The target is a DUF4178 domain-containing protein from Tumebacillus, possibly just one domain of it.

Target sequence: MSVFDRIKNIWKANQNEGTQVVQRTLTNLQIGDIVSYDLEDYKVVGITTYRSGGQVKTGYVLSGPKNGYLMVEQKESIRAFLYETLDARLENPEEINHEMIYDDESYFEAARGEATVNVQGASAFNHYDIVYWWMHLSDDGKAMLFEWQSGEIIIRVGGKVKPSEVMILPGSE

Starting minibinder: MRVYAHLARDGDKVTFLQRSEEAALRALIAFLRENYGIDIDADSFEELERQAARRGFRLVLRRRR

Predicted structure:
């Protein structure tokens, strides 16, 4: 029995010992997974699950070329928004107006709400607490997301992405 | 550096998030021209604030440190 035969047998045994592997989609990313979009690679370093009235959204903190945040919701199909989290913060909710202007573009409030969050890994939020959120949209489909628990308000800017354009490379373990 | 600028008239409020005071000045001037048809030639926020006030606008500039 050659060394190559032993290595091949180990590979086959490991494959046969696996339980059913859950296919990765944007709704079940894990910390350590790689996400690629628009020729940029990000590593999932945090997962925030938002729950409100039976609705579930998942936010992924992405480590990469930018401070990324991927927000995903499963409806009839997967809806996904990819944001950059700004270094800037708002100080109080009264600064969130119906119209917000960022980088010379107007964003108008489209929705607001609150959710209880569960957190794994990196996060700006306290586990089991409420996050208040506001979503503003521009005429060309860009989005601003404001999020607040207490203290300063997080500002995220980005837009809708096609789930099929987001490549997933599952991490080891 | 981030700069907040607030513009208000008769209960309508808009918040601007800009990279600098110069960017905020330009954005406010452009906003007044495009949305209200008001042309103001100002080289400083103080001058812009004064001229806009004559037309009923309240402008506030804040810098983050």
């Amino acid at each position: 029995m050659s060394v190559f035969d032993r290595i091949k047998n180990i590979w086959k045994a490991n494959q046969n010992e696996g339980t059913q592997v859950v296919q990765r989609t944007l709704t079940n990313l894990q910390i350590g997974d790689i996400v690629s979009y628009d020729l940029e690679d990000y590593k999932v370093v945090g997962i925030t699950t938002y729950r409100s009235g039976g609705q579930v959204k998942t936010g992924y903190v992405l480590s990469g070329p930018k401070n990324g945040y991927l927000m995903v919701e499963q409806k009839e199909s997967i809806r996904a928004f990819l944001y950059e989290t700004l270094d800037a913060r708002l100080e109080n909710p009264e600064e969130i107006n119906h119209e917000m202007i960022y980088d010379d573009e107007s964003y108008f409030e489209a929705a607001r709400g609150e959710a209880t969050v569960n957190v794994q890994g990196a996060s700006a939020f306290n586990h089991y607490d409420i996050v208040y959120w506001w979503m503003h949209l521009s005429d060309d489909g860009k989005a601003m997301l404001f999020e607040w628990q207490s203290g300063e308000i997080i500002i995220r800017v980005g837009g809708k992405v096609k789930p099929s354009e987001v490549m997933i490379l599952p991490g080891s373990e | 550096m981030r700069v907040y600028a607030h513009l208000a008239r008769d209960g309508d409020k808009v918040t601007f998030l800009q990279r600098s005071e110069e960017a905020a000045l330009r954005a406010l001037i452009a906003f007044l021209r495009e949305n209200y048809g008001i042309d103001i030639d100002a080289d400083s926020f103080e001058e812009l604030e004064r001229q806009a006030a004559r037309r009923g606008f309240r402008l506030v500039l804040r810098r983050r440190r």

All structures and effects described here are model predictions, and none has been checked in the lab.

## Round 1: Q18I

Q18I is predicted to impair binding. Gln18, on the binder's second strand, only grazes the target's Ile101, Asp103 and Asp104, yet with isoleucine there the model cannot place the binder reliably. A polar amide probably suits those acidic neighbours better than a hydrocarbon does. The starting design remains the running best.

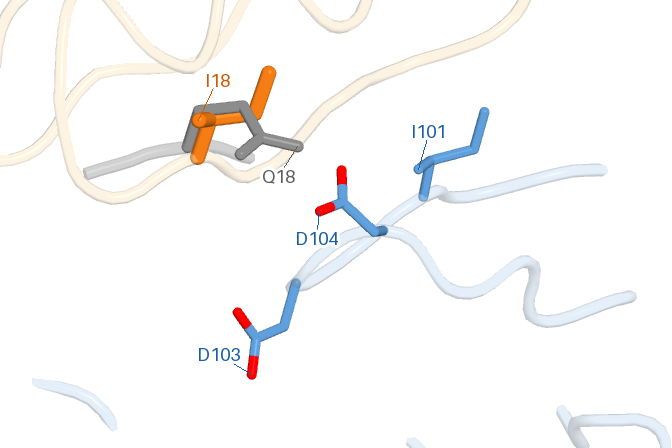
Q18I near target Ile101, Asp103 and Asp104, with the old side chain gray, the new one orange and target residues blue. Only one of the repeated predictions is pictured each time, with dashes for its possible hydrogen bonds; a bond that most other predictions lack is treated as absent in the text.

## Round 2: F16I

Predicted binding weakens with F16I. The binder's Phe16, also on the second strand, rests against target Ile101, and the mutant has no dependable binding mode. Isoleucine is still hydrophobic, so the broad, flat shape of the ring may be what matters. Phe16 stays.

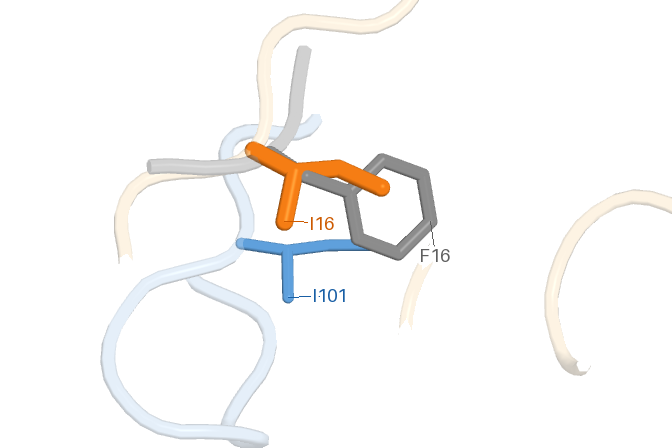
F16I beside target Ile101.

## Round 3: R64E

R64E leaves predicted binding about the same. Arg64, in the binder's tail, hydrogen-bonds to the backbone of target Arg89. Glutamate leans on target Ala88 instead, while binder Gln18 gains a hydrogen bond to target Asp104. Tolerance of a charge reversal suggests that the tail contributes little. The mutation is not kept.

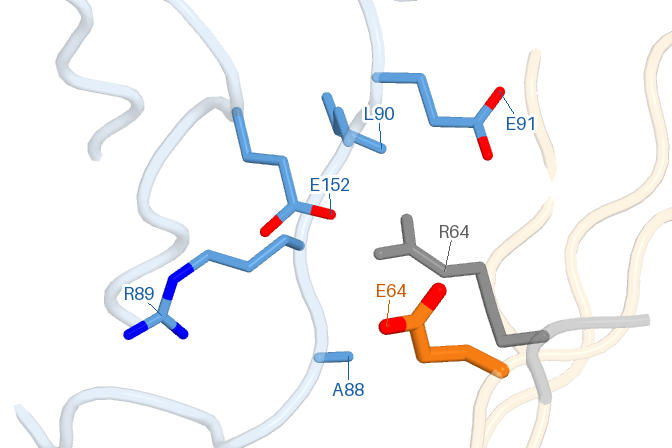
R64E with target Ala88, Arg89, Leu90, Glu91 and Glu152.

## Round 4: F16Y

The model predicts that F16Y impairs binding. Where binder Phe16 lay against target Ile101, tyrosine leaves the docking uncertain. The ring is preserved, so the added hydroxyl may be too bulky or too polar here. Phenylalanine, preferred over both isoleucine and tyrosine, is retained.

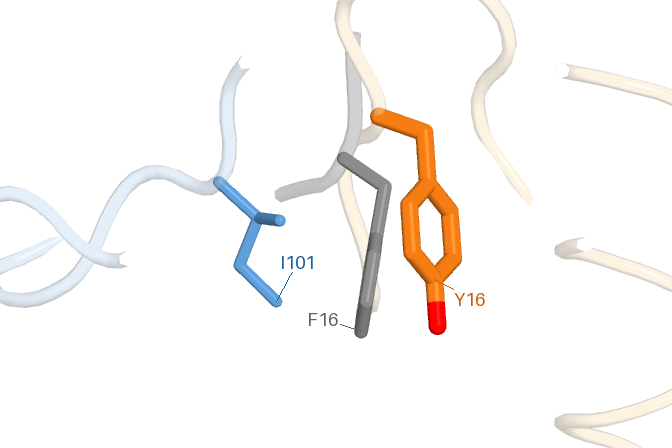
F16Y next to target Ile101.

## Round 5: K13N

K13N is expected to impair binding. Lys13, early in the binder's second strand, lies against target Asn97, and no convincing complex emerges with asparagine. The shorter side chain may lack the reach, or the lost positive charge may matter near this acidic surface. The running best is unchanged.

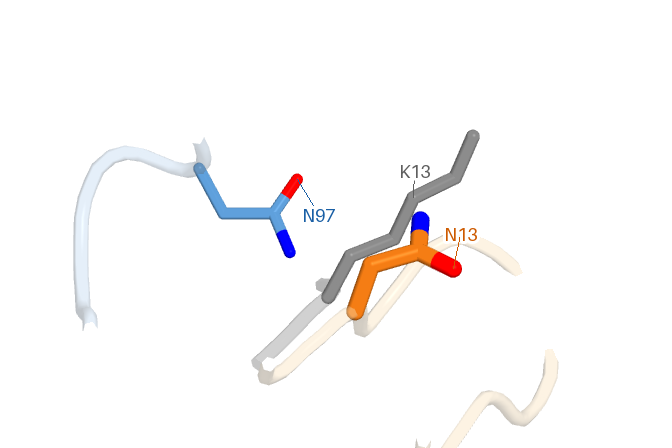
K13N beside target Asn97.

## Round 6: L17I

L17I is predicted to improve binding greatly. Leu17, on the binder's second strand, makes a backbone hydrogen bond with target Ile101. Isoleucine keeps it, extends the backbone pairing to Asp103 and nestles against Tyr102. Binder Arg2 also joins in, touching and hydrogen-bonding to target Tyr102 and forming a salt bridge with Asp103.

Isoleucine branches at its beta carbon and favors an extended backbone, which plausibly helps the binder's strand line up with the target's while its side chain fits the adjacent surface. This becomes the running best.

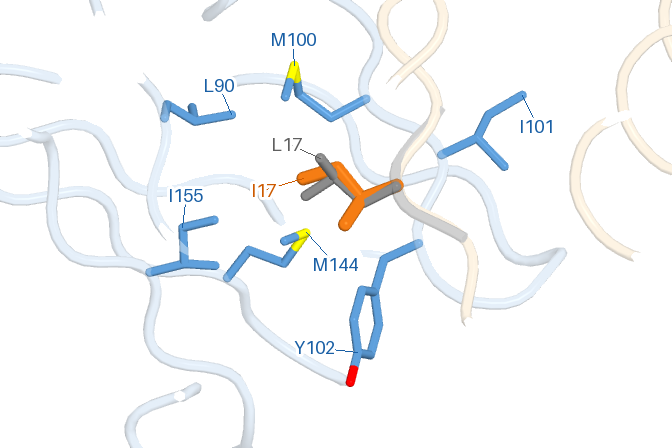
L17I among target Leu90, Met100, Ile101, Tyr102, Met144 and Ile155.

## Round 7: I17V

A large loss of predicted binding follows from I17V. Binder Ile17 pairs with the backbone of target Ile101 and Asp103 and touches Tyr102, whereas the valine variant cannot be docked with confidence. Valine is also beta-branched, so strand preference alone is not enough. Isoleucine's extra carbon seems necessary to fill the space, and Ile17 stays.

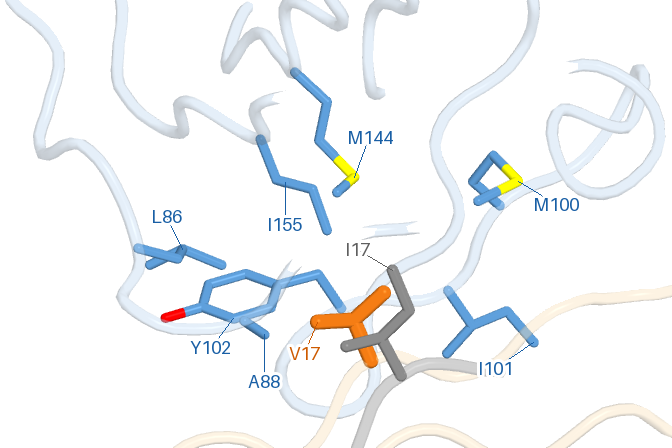
I17V with target Leu86, Ala88, Met100, Ile101, Tyr102, Met144 and Ile155.

## Round 8: R19A

With R19A, predicted binding hardly moves. Arg19, in the loop after the binder's second strand, forms a salt bridge with target Asp103, which alanine merely brushes. Exposed salt bridges often contribute little because water competes for both charges, and that may apply here. The running best keeps Arg19.

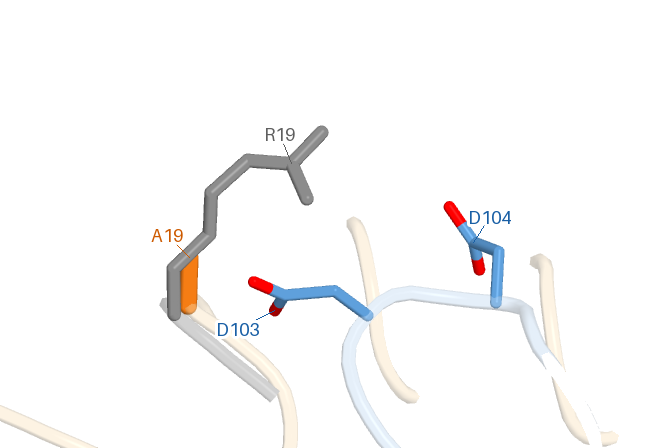
R19A near target Asp103 and Asp104.

## Round 9: V14G

V14G is predicted to impair binding severely. Val14, on the binder's second strand, sits against target Glu99 and Ile101, and the glycine variant finds no reliable placement. Glycine removes the side chain and makes the backbone more flexible, so it probably costs both packing and strand stability. The mutation is dropped.

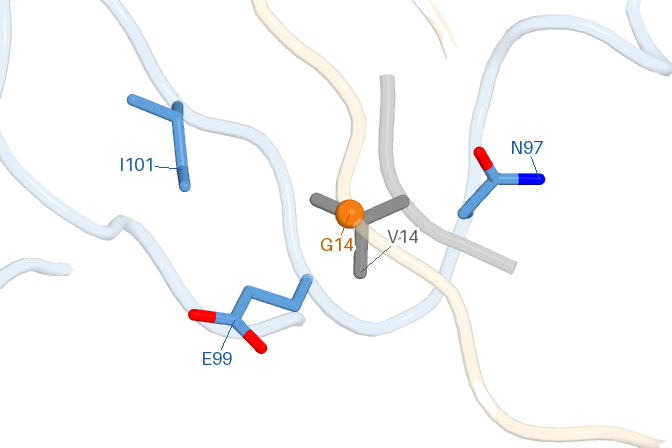
V14G, laid onto the earlier design's pose, with target Asn97, Glu99 and Ile101.

## Round 10: H6Y

H6Y, on the binder's first strand, is predicted to impair binding substantially. His6 touches and hydrogen-bonds to target Glu95, but tyrosine gives that up and only skims Asn97. Binder Ile17 gains contact with target Ile155, yet binder Arg2 loses its packing on Tyr102 and its salt bridge with Asp103, and binder Gln18 loses its hydrogen bond to the Asp103 backbone.

Such distant changes suggest that the long, hydroxyl-tipped side chain fits poorly and shifts the whole binder. His6 is kept.

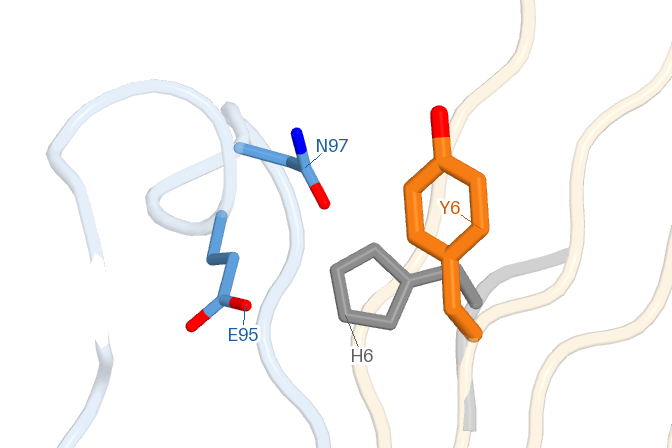
H6Y near target Glu95 and Asn97.

## Round 11: Y4F

The prediction for Y4F is improved binding. Tyr4, on the binder's first strand, hydrogen-bonds to the backbone of target Arg89 and lies against Arg89 and Leu90. Phenylalanine gives up the hydrogen bond and settles against Ala88, Leu90 and Ile155. Binder Arg62 gains contact with target Glu91, while binder Arg64 trades its salt bridge with Glu91 for contact with Ala88.

The ring's new neighbours are nonpolar, so snug hydrophobic packing appears to be worth more than the hydroxyl. Y4F joins the running best.

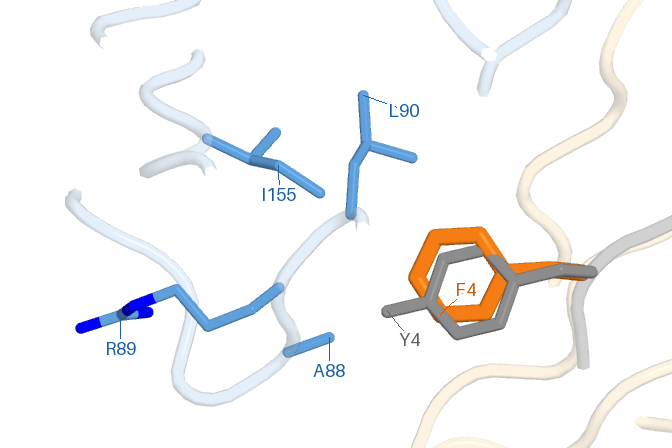
Y4F with target Ala88, Arg89, Leu90 and Ile155.

## Round 12: I38V

I38V makes no appreciable difference to predicted binding. Neither side chain at this binder loop position keeps in contact with the target, so trimming a carbon has little to disturb at the interface. The mutation is not carried forward.

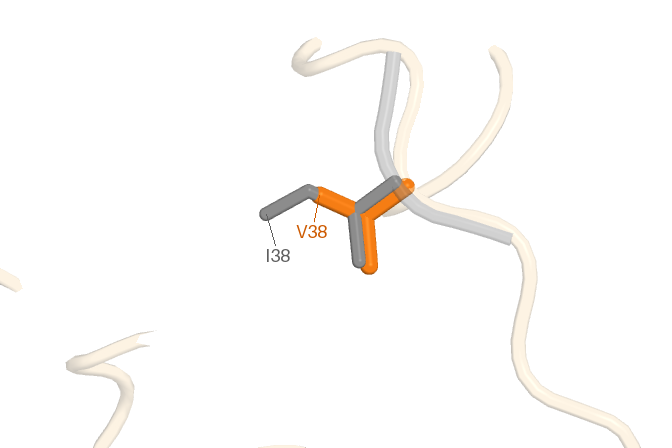
I38V, with no target residue close enough to be drawn.

## Round 13: D12E, R19D and S44D

Together, D12E, R19D and S44D are predicted to impair binding heavily. Binder positions 12, on the second strand, and 44, in a loop, have no lasting target contact before or after. Binder Arg19 touches target Asp103 and forms a salt bridge with it, while aspartate loses contact. Binder Arg2 also lets go of target Tyr102 and Asp103, although binder Ile17 picks up Ile155.

Since alanine was tolerated at position 19, repulsion between the new aspartate and target Asp103 is a likelier cause than the missing salt bridge. The combined mutations leave that unproven, and all three are discarded.

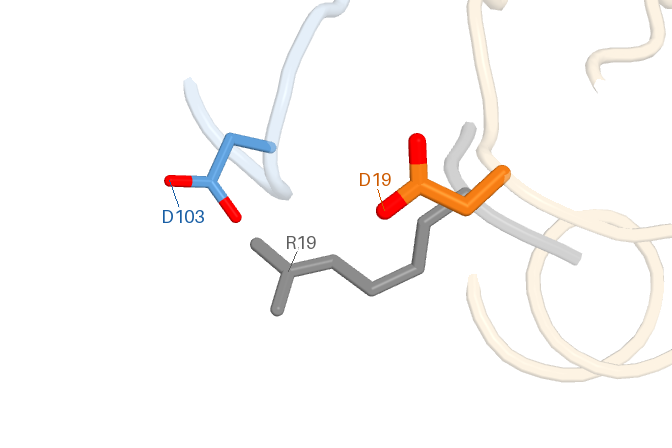
R19D beside target Asp103.

## Round 14: I17K

I17K is expected to impair binding sharply. Binder Ile17 supports the pairing with target Ile101 and Asp103 and rests on Tyr102, and with lysine the model reaches no trustworthy complex. A flexible, charged side chain is probably costly to bury on this largely hydrophobic surface. Ile17 remains.

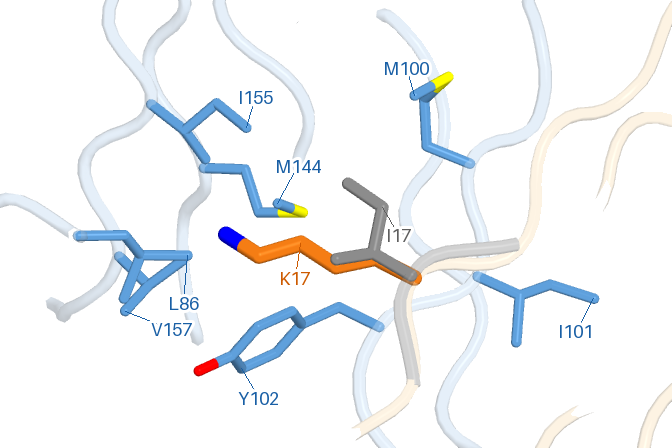
I17K, laid onto the earlier design's pose, with target Leu86, Met100, Ile101, Tyr102, Met144, Ile155 and Val157.

## Round 15: S44D

On its own, S44D leaves predicted binding essentially unchanged. Neither serine nor aspartate in this binder loop engages the target. That points to R19D, D12E or the combination as the source of the loss in round 13. The running best retains Ser44.

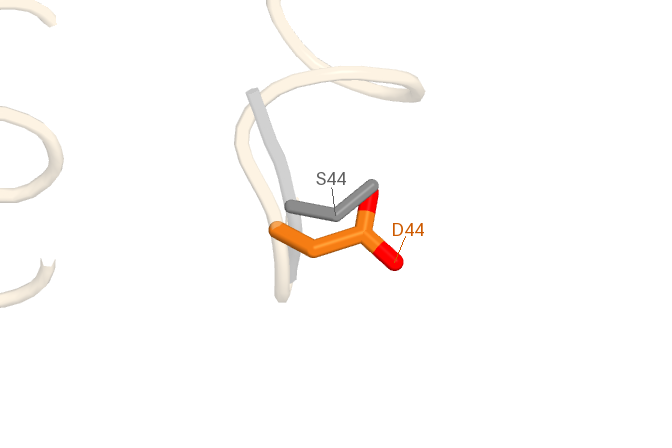
S44D, with no target residue near enough to be shown.

## Round 16: H6F, L25V and F31Y

The combination of H6F, L25V and F31Y is predicted to improve binding. Binder Phe6 still rests on target Glu95, though without histidine's hydrogen bond. On the binder's first helix, position 25 stays clear of the target, while Tyr31 preserves phenylalanine's contact with target Ile101 and adds a hydrogen bond to Glu99. Binder Arg64 loses contact with target Ala88.

The new hydrogen bond is an attractive explanation, but no mutation was tested alone, so none can take the credit. Tolerance of Phe6 does suggest that the trouble in round 10 came from tyrosine's hydroxyl more than from losing histidine. All three enter the running best.

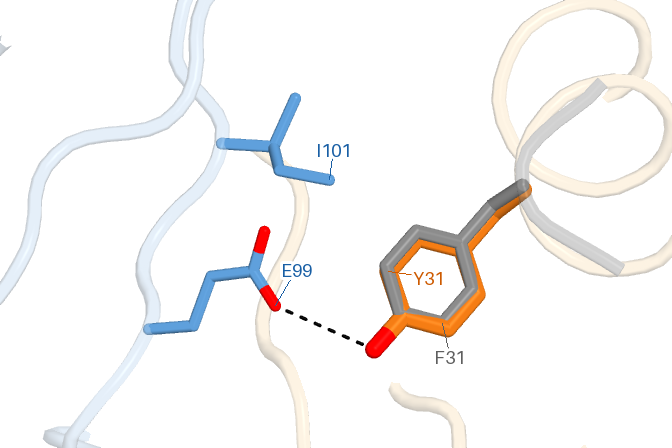
F31Y with target Glu99 and Ile101.

## Round 17: F4V

Binding is predicted to suffer with F4V. Binder Phe4 spans target Ala88, Arg89, Leu90 and Ile155, whereas valine reaches only Leu90. Binder Arg2 moves too, leaving target Ala88 and Asp103 for contact with Leu86 and a salt bridge with Asp87. Taken with round 11, this suggests that the patch needs a side chain that is both large and nonpolar. Phe4 stays.

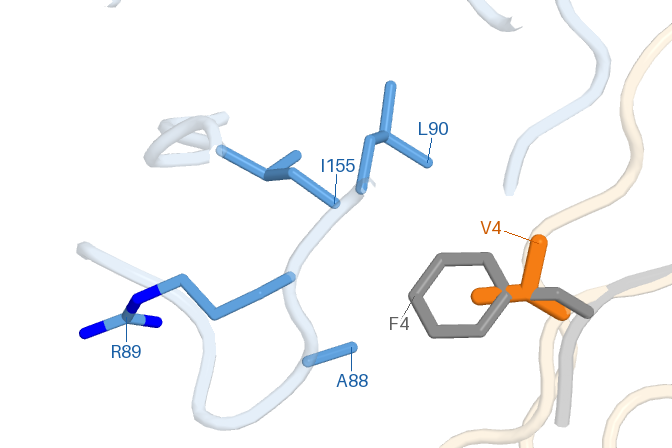
F4V with target Ala88, Arg89, Leu90 and Ile155.

## Round 18: F6I, I17E and R64H

F6I, I17E and R64H jointly are predicted to impair binding severely. Beforehand, binder Phe6 touches target Glu95, binder Ile17 engages Ile101, Tyr102 and Asp103, and binder Arg64 grazes Ala88 and Arg89. Afterwards, the binder's position is too uncertain to assign contacts. I17E is the main suspect, given how poorly that site took valine and lysine, but the effects cannot be separated. None is kept.

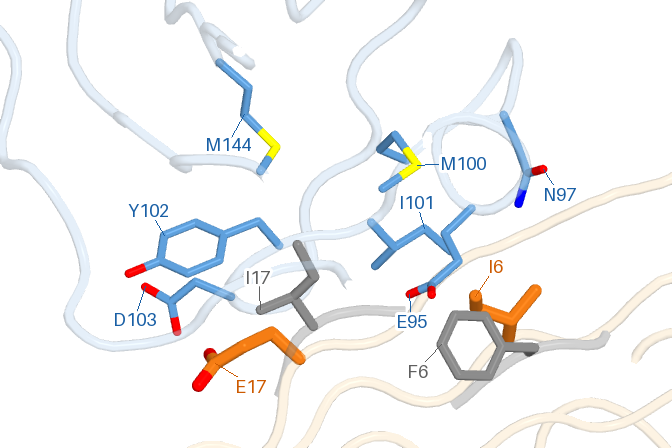
I17E and F6I with target Glu95, Asn97, Met100, Ile101, Tyr102, Asp103 and Met144.

## Round 19: A27I

For A27I, the model predicts greatly impaired binding. Ala27, on the binder's first helix, just reaches target Asp104, and isoleucine presses against it. Meanwhile, binder Arg2 loses its salt bridge with target Asp103, binder Lys13 loses contact with Asn97, and binder Gln18 loses its hydrogen bond to the Asp104 backbone. The extra bulk may act as a wedge, loosening both ends of the paired strand. Ala27 is retained.

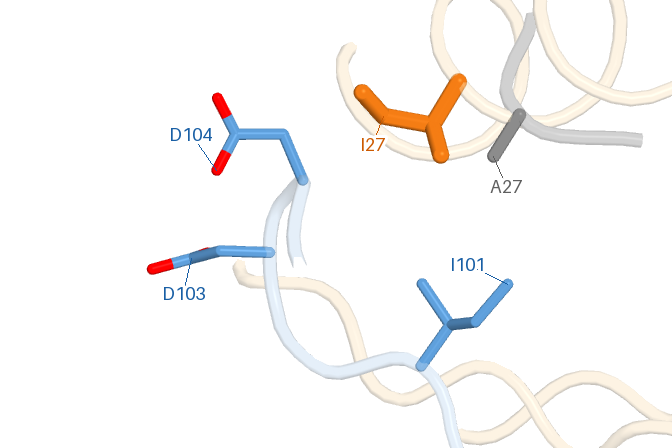
A27I near target Ile101, Asp103 and Asp104.

## The final design

The best design overall is the one from round 16, carrying Y4F, H6F, L17I, L25V and F31Y. It has a confidently modelled interface and is predicted to bind far better than the starting design.

Final sequence: MRVFAFLARDGDKVTFIQRSEEAAVRALIAYLRENYGIDIDADSFEELERQAARRGFRLVLRRRR

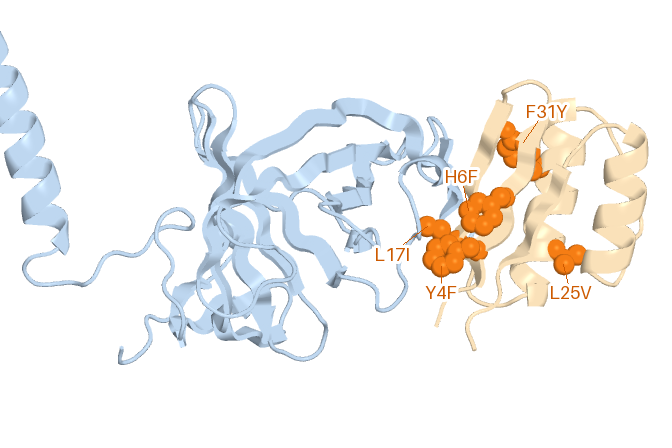
The whole final complex, with the target pale blue, the binder pale orange and side chains that differ from the start as orange spheres.

## What this target wants

The predictions favor a binder strand that pairs with the target's backbone at Ile101 and Asp103. Binder position 17 is especially selective, with isoleucine preferred over leucine, valine and lysine. Binder Val14 and Phe16 cover target Ile101, with Lys13 and a polar Gln18 favored on either side. Binder Thr15 hydrogen-bonds to target Glu95, Asn97 and Ile101, though it was never varied.

Beside that strand, the models favor phenylalanine at binder position 4, against target Ala88, Leu90 and Ile155. Binder Phe6 on target Glu95 and binder Tyr31 bonding to target Glu99 are supported only as a group with Val25. Binder Arg2 and Arg62 complement target Asp103, Glu91 and Glu95, although neither was mutated, while Arg19 and Arg64 appear replaceable.

The predictions argue against tyrosine at binder positions 4, 6 and 16, smaller side chains at 4, 13, 14, 16 and 17, charge at 17, and hydrophobic bulk at 18 or 27 next to the target's aspartates. An acid at binder position 19 is probably best avoided too.